# Editing a minibinder against xanthine phosphoribosyltransferase

The target is xanthine phosphoribosyltransferase from an unclassified Desulfuromonas.

Target sequence: MQQLIERLRRDARSLAGNLIKVDSFLNHQVDTALLTQAGQHLAHQFAAEEISKIVTAEASGIIPAFATAQAMGIPFIYARKSRPLTMADNPLCAEVTSRTRGSDAELFLSREYLGPTDRILVVDDFLGSGQTAAALGQMVRQSGATLCAFAFLVEKGYEKGRVTLANFDLPVKTLARIDLTKDGLAIS

Starting binder: SFLDQFNTEAELEGAIAYFKEILREIQESGSGDPEHIELAKAHIARLKAKLARVKRENAARNQ

Predicted complex (target, then binder):
Amino acid sequence: MQQLIERLRRDARSLAGNLIKVDSFLNHQVDTALLTQAGQHLAHQFAAEEISKIVTAEASGIIPAFATAQAMGIPFIYARKSRPLTMADNPLCAEVTSRTRGSDAELFLSREYLGPTDRILVVDDFLGSGQTAAALGQMVRQSGATLCAFAFLVEKGYEKGRVTLANFDLPVKTLARIDLTKDGLAIS
Amino acid sequence: SFLDQFNTEAELEGAIAYFKEILREIQESGSGDPEHIELAKAHIARLKAKLARVKRENAARNQ
Repeated sequence: MQQLIERLRRDARSLAGNLIKVDSFLNHQVDTALLTQAGQHLAHQFAAEEISKIVTAEASGIIPAFATAQAMGIPFIYARKSRPLTMADNPLCAEVTSRTRGSDAELFLSREYLGPTDRILVVDDFLGSGQTAAALGQMVRQSGATLCAFAFLVEKGYEKGRVTLANFDLPVKTLARIDLTKDGLAIS
Repeated sequence: SFLDQFNTEAELEGAIAYFKEILREIQESGSGDPEHIELAKAHIARLKAKLARVKRENAARNQ
């Protein structure tokens, strides 16, 4: 998506403001025009897939999930990072192993809003390690719903996200990619 | 070159912090492509050398 690529390139060049912010379109301030365009782009790319619902995780993943779901005219749901008070609800659970800040996390997704007739697109803002998206994909499959694809706004090309998701044997779509190069950084 | 755009102390400090964060993310993901690790380290080292020179030039100018 050219508009996102241009935004990332501009933000990477504006280090004269003393900080690199390649996530300035959604971190602390949300660029609603850019996110609306991103959601419309993803809706077009998946028009033939008959997506019935989007699945993401709180908190920042909700932003691109809302934009995409709105463009498709469908609902979205999101996994919680806090444990439910009762196991009688029987939520879908998956662990997300993270070396960031030394914390392991669990994700909890309600079974109430997923069923065998659902066709699911998993959406998140960044594809980094892929661990969160893998946990979401696992929970979607455990529910009996059809997992169709993974979609992200930005791929961190210097991380293993695509390798992590390869075992699902599904499309992984990204709208922009950040790579390390000999000359510094490239955004495509 | 992407790195040639950073010339003030503030710009160089920001660029160094950015590549340090990339290096930390690579190491924490465990994806550890040796090429990406060495590129990040090389960019940090080049930027630090430039920063040291700029700091000396600015200190001399302000005496």

All structures and binding outcomes here are computed predictions, not measurements.

## Step 1: E28I/S29E

The starting binder is the first reference. In its first helix, E28 rests against target T100, and S29 grazes target S129 and E159. Incorporating E28I/S29E is predicted to leave affinity about the same. E29 reaches target S129 while I28 only brushes target R99 and T100, so one light contact may simply replace another.

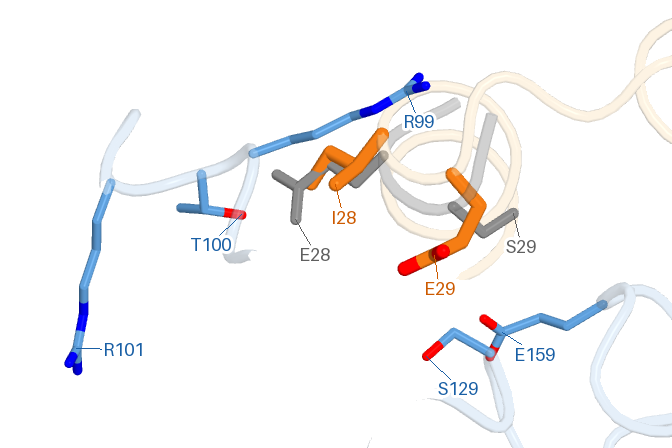
E28I/S29E near target R99, T100, S129 and E159, with old side chains gray, new ones orange and target residues blue. Each close-up shows one of several predicted models, with close polar atoms joined by dashes; the text goes by what most predictions agree on, which may be fewer bonds.

## Step 2: L3Q/S29M

L3, in the binder's N-terminal loop, lies against target G184 and forms a backbone hydrogen bond with target D183. S29 is changed alongside it. With L3Q/S29M, the binder is expected to underperform the reference. M29 meets target S129, but Q3 holds no lasting contact, suggesting a loosened loop.

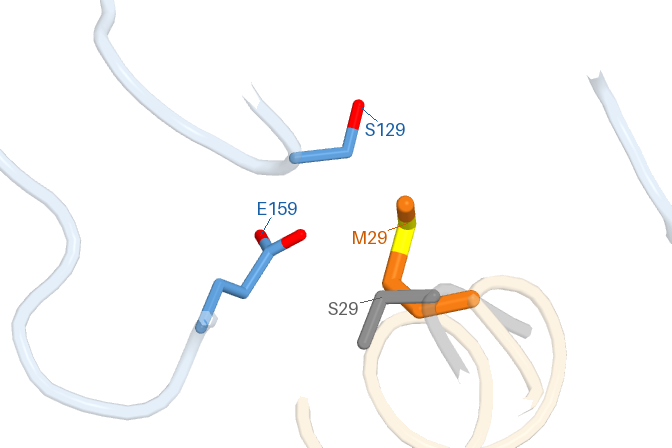
S29M beside target S129 and E159.

## Step 3: E11D/H43L

Binder E11 skims target L15 and A16, while H43, in the second helix, hydrogen-bonds to the backbone of target T181 and G184. The variant's affinity is estimated to be close to the reference's. D11 remains peripheral. Leucine cannot make the histidine's hydrogen bonds, but its packing against target L180 and G184 may compensate.

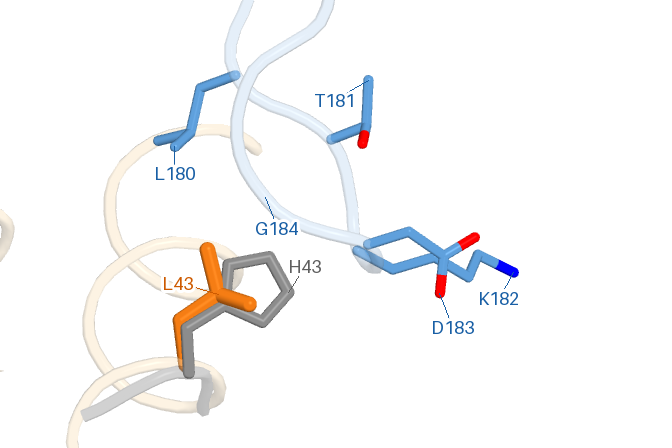
H43L beside target residues L180 to G184.

## Step 4: L3A/E25T

L3 ties the binder's loop to target D183. E25, in the first helix, forms a salt bridge with target K156 and a hydrogen bond with target Y158, but sits near the like-charged target E159. For this binder, L3A/E25T is predicted to hinder binding. A3 disengages and T25 merely grazes target E159; either loss could be responsible.

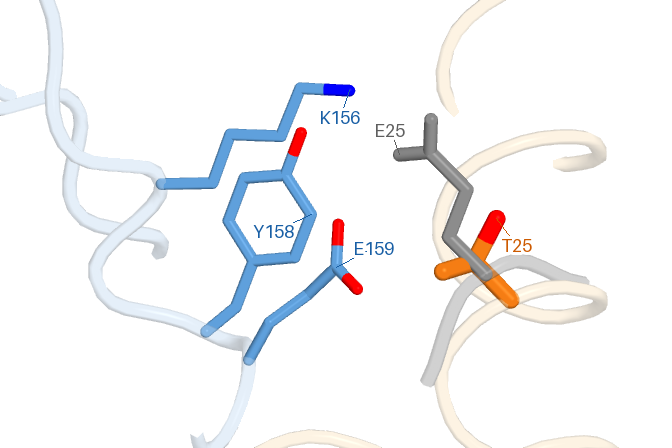
E25T near target K156, Y158 and E159.

## Step 5: F19V

F19, in the binder's first helix, lies against target L180 and G184. Predicted binding deteriorates with F19V. Valine keeps no stable contact, and binder L3 also loses its hold. This lone edit suggests that a large hydrophobic side chain here both covers the target and steadies the binder's loop.

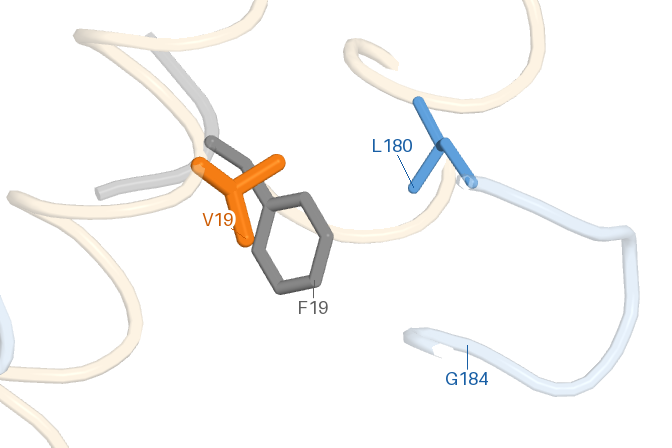
F19V opposite target L180 and G184.

## Step 6: E25T/Q27L

Binder E25, the partner of target K156 and Y158, is replaced together with Q27, which has no regular contact. Incorporating E25T/Q27L is expected to change affinity little. T25 rests on target E159, and L27 stays uninvolved. The salt bridge looks dispensable, perhaps because removing it also relieves repulsion, which casts suspicion on L3A in step 4.

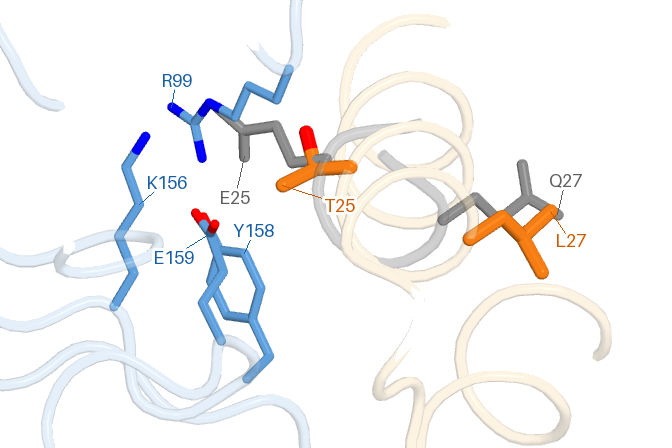
E25T/Q27L with target R99, K156, Y158 and E159.

## Step 7: A15M/H36D

A15, in the binder's first helix, grazes target I20, and H36, in the second, lies against target Y158 and L180. With A15M/H36D, the binder is predicted to track the reference closely. M15 only brushes target L15. D36 gains a salt bridge with target K160 but leaves target Y158, plausibly an even trade.

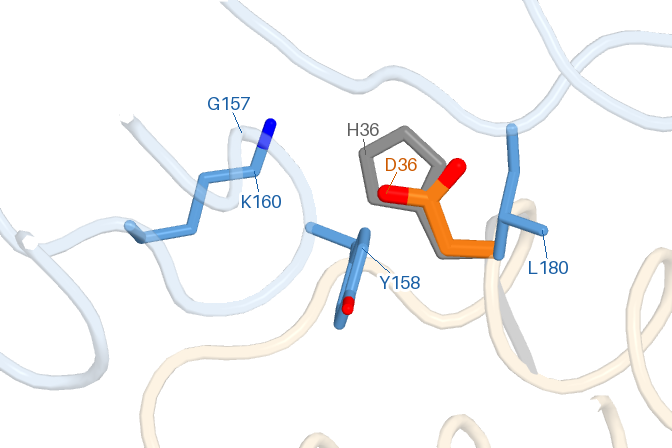
H36D among target Y158, K160 and L180.

## Step 8: L3N/H43N

Binder L3 and H43 both hydrogen-bond to the backbone of the target's T181–G184 loop. The L3N/H43N variant's affinity is estimated to be higher than the reference's, and it becomes the new reference.

N3 keeps the backbone pairing with target D183 and adds a hydrogen bond to that residue's backbone. N43 preserves the bonds to target T181 and G184, and binder R46 gains a salt bridge with target D183. Short amides probably suit this exposed backbone, though neither edit is tested alone.

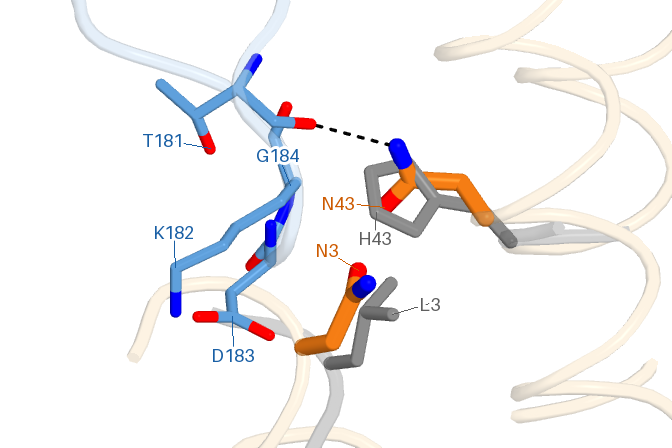
L3N/H43N around target residues T181 to G184.

## Step 9: N3M/L39R

Binder N3 grips target D183, and L39, in the second helix, nestles against target L180 and K182. N3M/L39R is predicted to hinder binding severely. The variant has no reliable bound arrangement, so contacts cannot explain the result. On chemical grounds, methionine lacks the amide's hydrogen bonding, and arginine could bring positive charge near target K182.

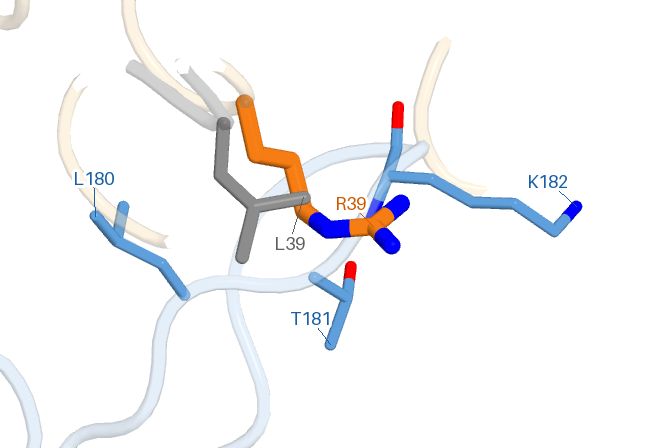
L39R laid onto the reference pose, beside target L180, T181 and K182.

## Step 10: I22F/L39M

Binder I22, in the first helix, touches target Y158 and L180, and L39 also contacts target L180. Predicted binding deteriorates sharply with I22F/L39M. Again the binder cannot be placed with confidence. Both replacements are hydrophobic, so shape may be the problem, but no contacts are available to confirm it.

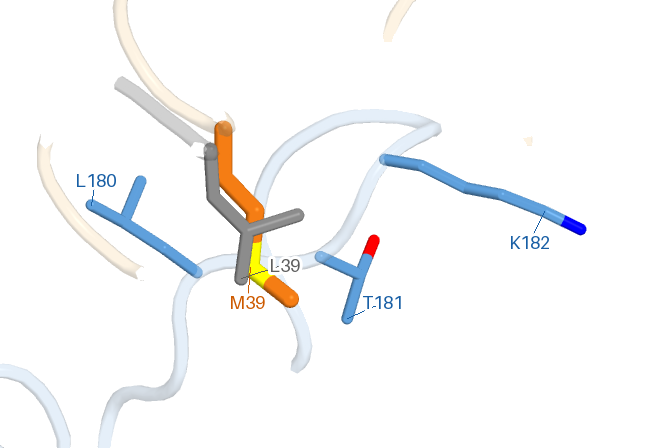
L39M with target L180, T181 and K182.

## Step 11: Y18M/S31W

Y18, in the binder's first helix, contacts target I20 and L185. S31, in the loop between the helices, touches target S129 and hydrogen-bonds to target E159 and K160. Incorporating Y18M/S31W is predicted to boost affinity, and the variant becomes the reference.

M18 settles against target L19 and L185, while W31 lies against target R99 and K160. Flexible methionine may fit its leucine neighbors, and a broad indole can cover the long stems of arginine and lysine. The credit cannot be divided between them.

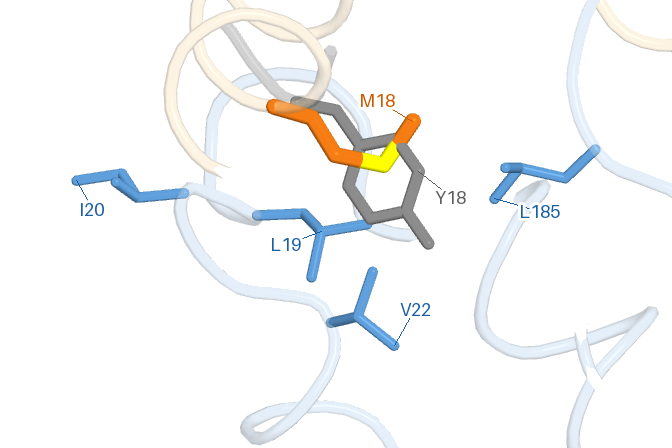
Y18M among target L19, I20, V22 and L185.

## Step 12: L39T/A40V

Binder L39 rests on target L180 and K182, and its neighbor A40 just reaches target L180. With L39T/A40V, the binder is expected to fall far below the reference. Both new residues touch target L180, but T39 exchanges target K182 for T181. Beta-branched residues favor helices less than leucine and alanine do, which may contribute.

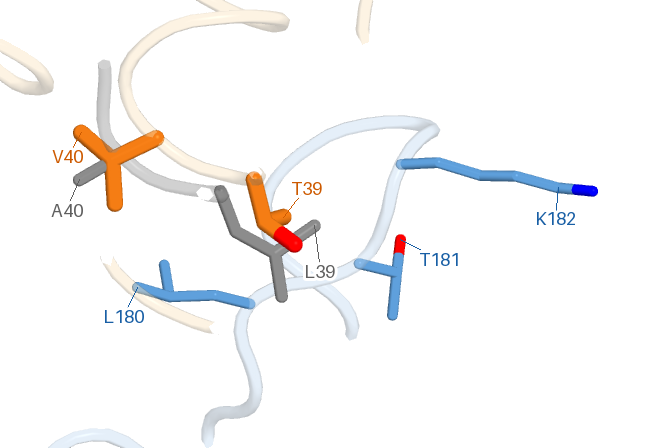
L39T/A40V facing target L180, T181 and K182.

## Step 13: F2S/G14Q

F2, in the binder's N-terminal loop, sits against target A12, G184 and L185. G14, in the first helix, skims target G17 and L19. The variant's affinity is estimated to be far lower than the reference's. Q14 touches target L15 and bonds to the backbone of target G17, but S2 disengages and binder N3 loses its backbone pairing. Removing the aromatic anchor is a likely cause, though G14Q may contribute.

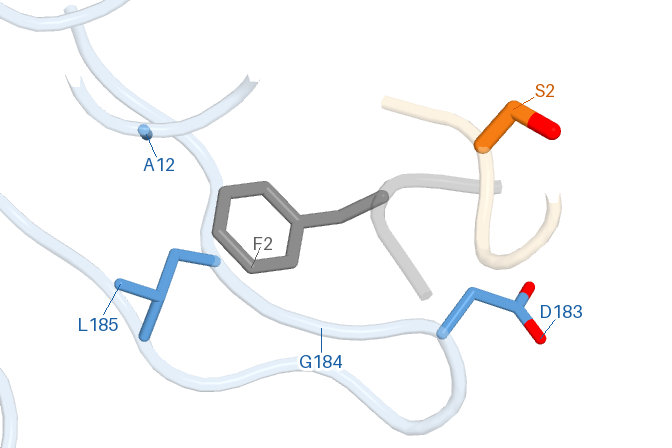
F2S near target A12, G184 and L185.

## Step 14: F2Y/N3R

Binder F2 occupies the patch around target L185, while N3 pairs with target D183. F2Y/N3R is predicted to hinder binding greatly. Yet Y2 keeps the packing and bonds to the backbone of target A12, while R3 adds a salt bridge with target D183 and a hydrogen bond to target K182. The contacts do not explain the loss.

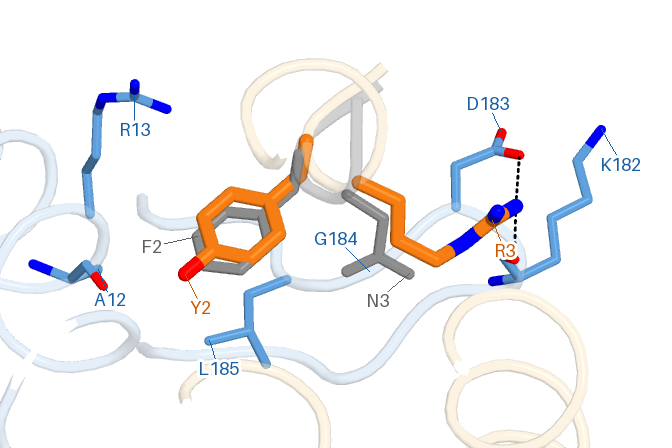
F2Y/N3R with target A12 and residues K182 to L185.

## Step 15: G14S/A40L

Binder G14 grazes target G17 and L19, and A40 grazes target L180. Predicted binding deteriorates steeply with G14S/A40L. S14 makes only glancing contact. L40 reaches target L180, but binder F19 loses that contact and N43 loses its bond to target G184. As with A40V, added bulk may disturb neighboring side chains, although G14S is not cleared.

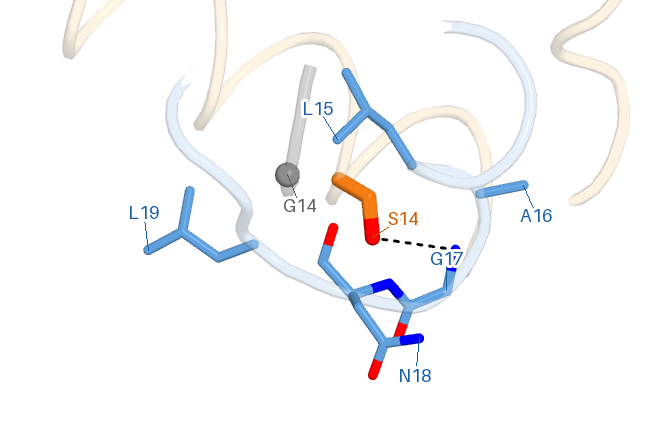
G14S beside target residues L15 to L19.

## Step 16: S1D/L39A

The binder's terminal S1 touches target D183, and L39 covers target L180 and K182. Incorporating S1D/L39A is expected to reduce affinity. D1 puts a negative charge near target D183, and A39 touches only target T181. Repulsion and lost hydrophobic packing are both plausible causes.

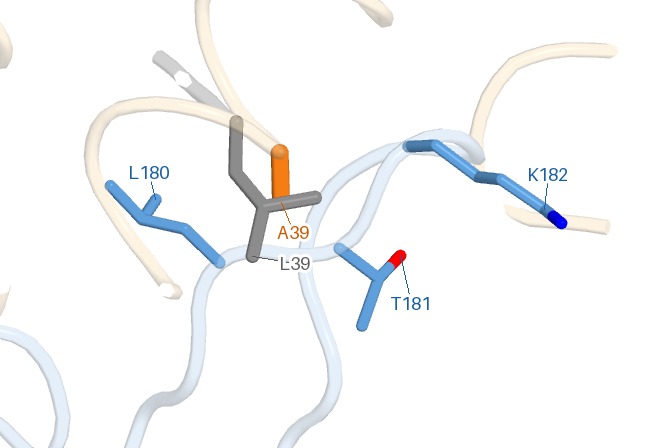
L39A opposite target L180, T181 and K182.

## Step 17: H36N

In the reference, binder H36 touches only target Y158. With H36N, the binder is predicted to outbind the reference, and the edit is kept. N36 contacts both target Y158 and L180, while binder I22 regains target L180 and E25 bonds to target Y158. A compact, neutral residue may let this cluster settle. The similarly sized aspartate brought no predicted gain, albeit with another edit and an earlier reference.

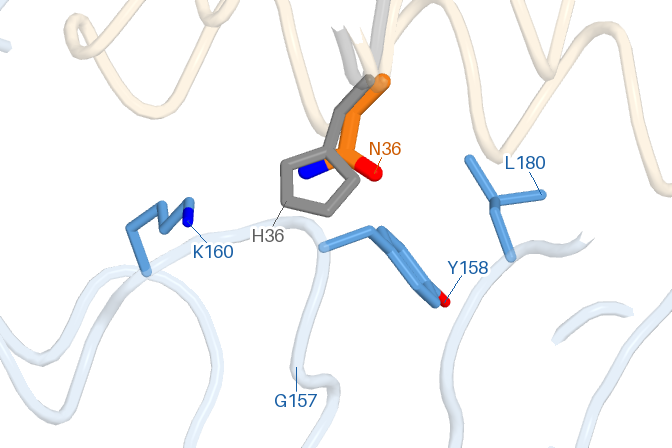
H36N among target Y158, K160 and L180.

## The resulting design

The best design carries L3N/Y18M/S31W/H36N/H43N. Its interface is confidently modelled, and it is predicted to bind far better than the starting binder.

Final sequence: SFNDQFNTEAELEGAIAMFKEILREIQESGWGDPENIELAKANIARLKAKLARVKRENAARNQ

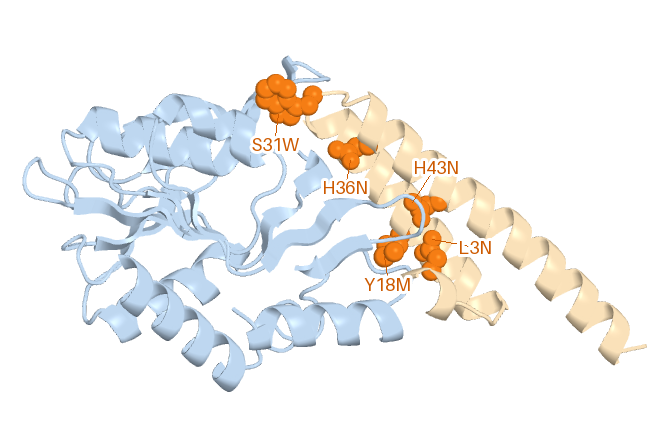
The final complex, with the target pale blue, the binder pale orange and side chains that differ from the start as orange spheres.

## What this target wants

The predictions favor hydrophobic cover over target Y158, L180, G184 and L185, supplied by binder F2, M18, F19, I22 and L39. They favor short, neutral amides at binder positions 3 and 43, to bond with the target's T181–G184 backbone, and at 36, beside target Y158 and L180. At the edge, binder W31 lies against target R99, K160 and V163, while binder D33 and R46 form salt bridges with target K160 and D183, respectively.

The predictions argue against shrinking binder F19. With less certainty, because the edits came in pairs, they disfavor replacing binder F2, N3, I22 or L39, enlarging binder G14 or A40, and placing an acid near target D183. Only F19V and H36N are tested alone. Extra polar contacts are no guarantee of better predicted binding, and the overall pattern points to close fit around target L180 and the loop that follows it.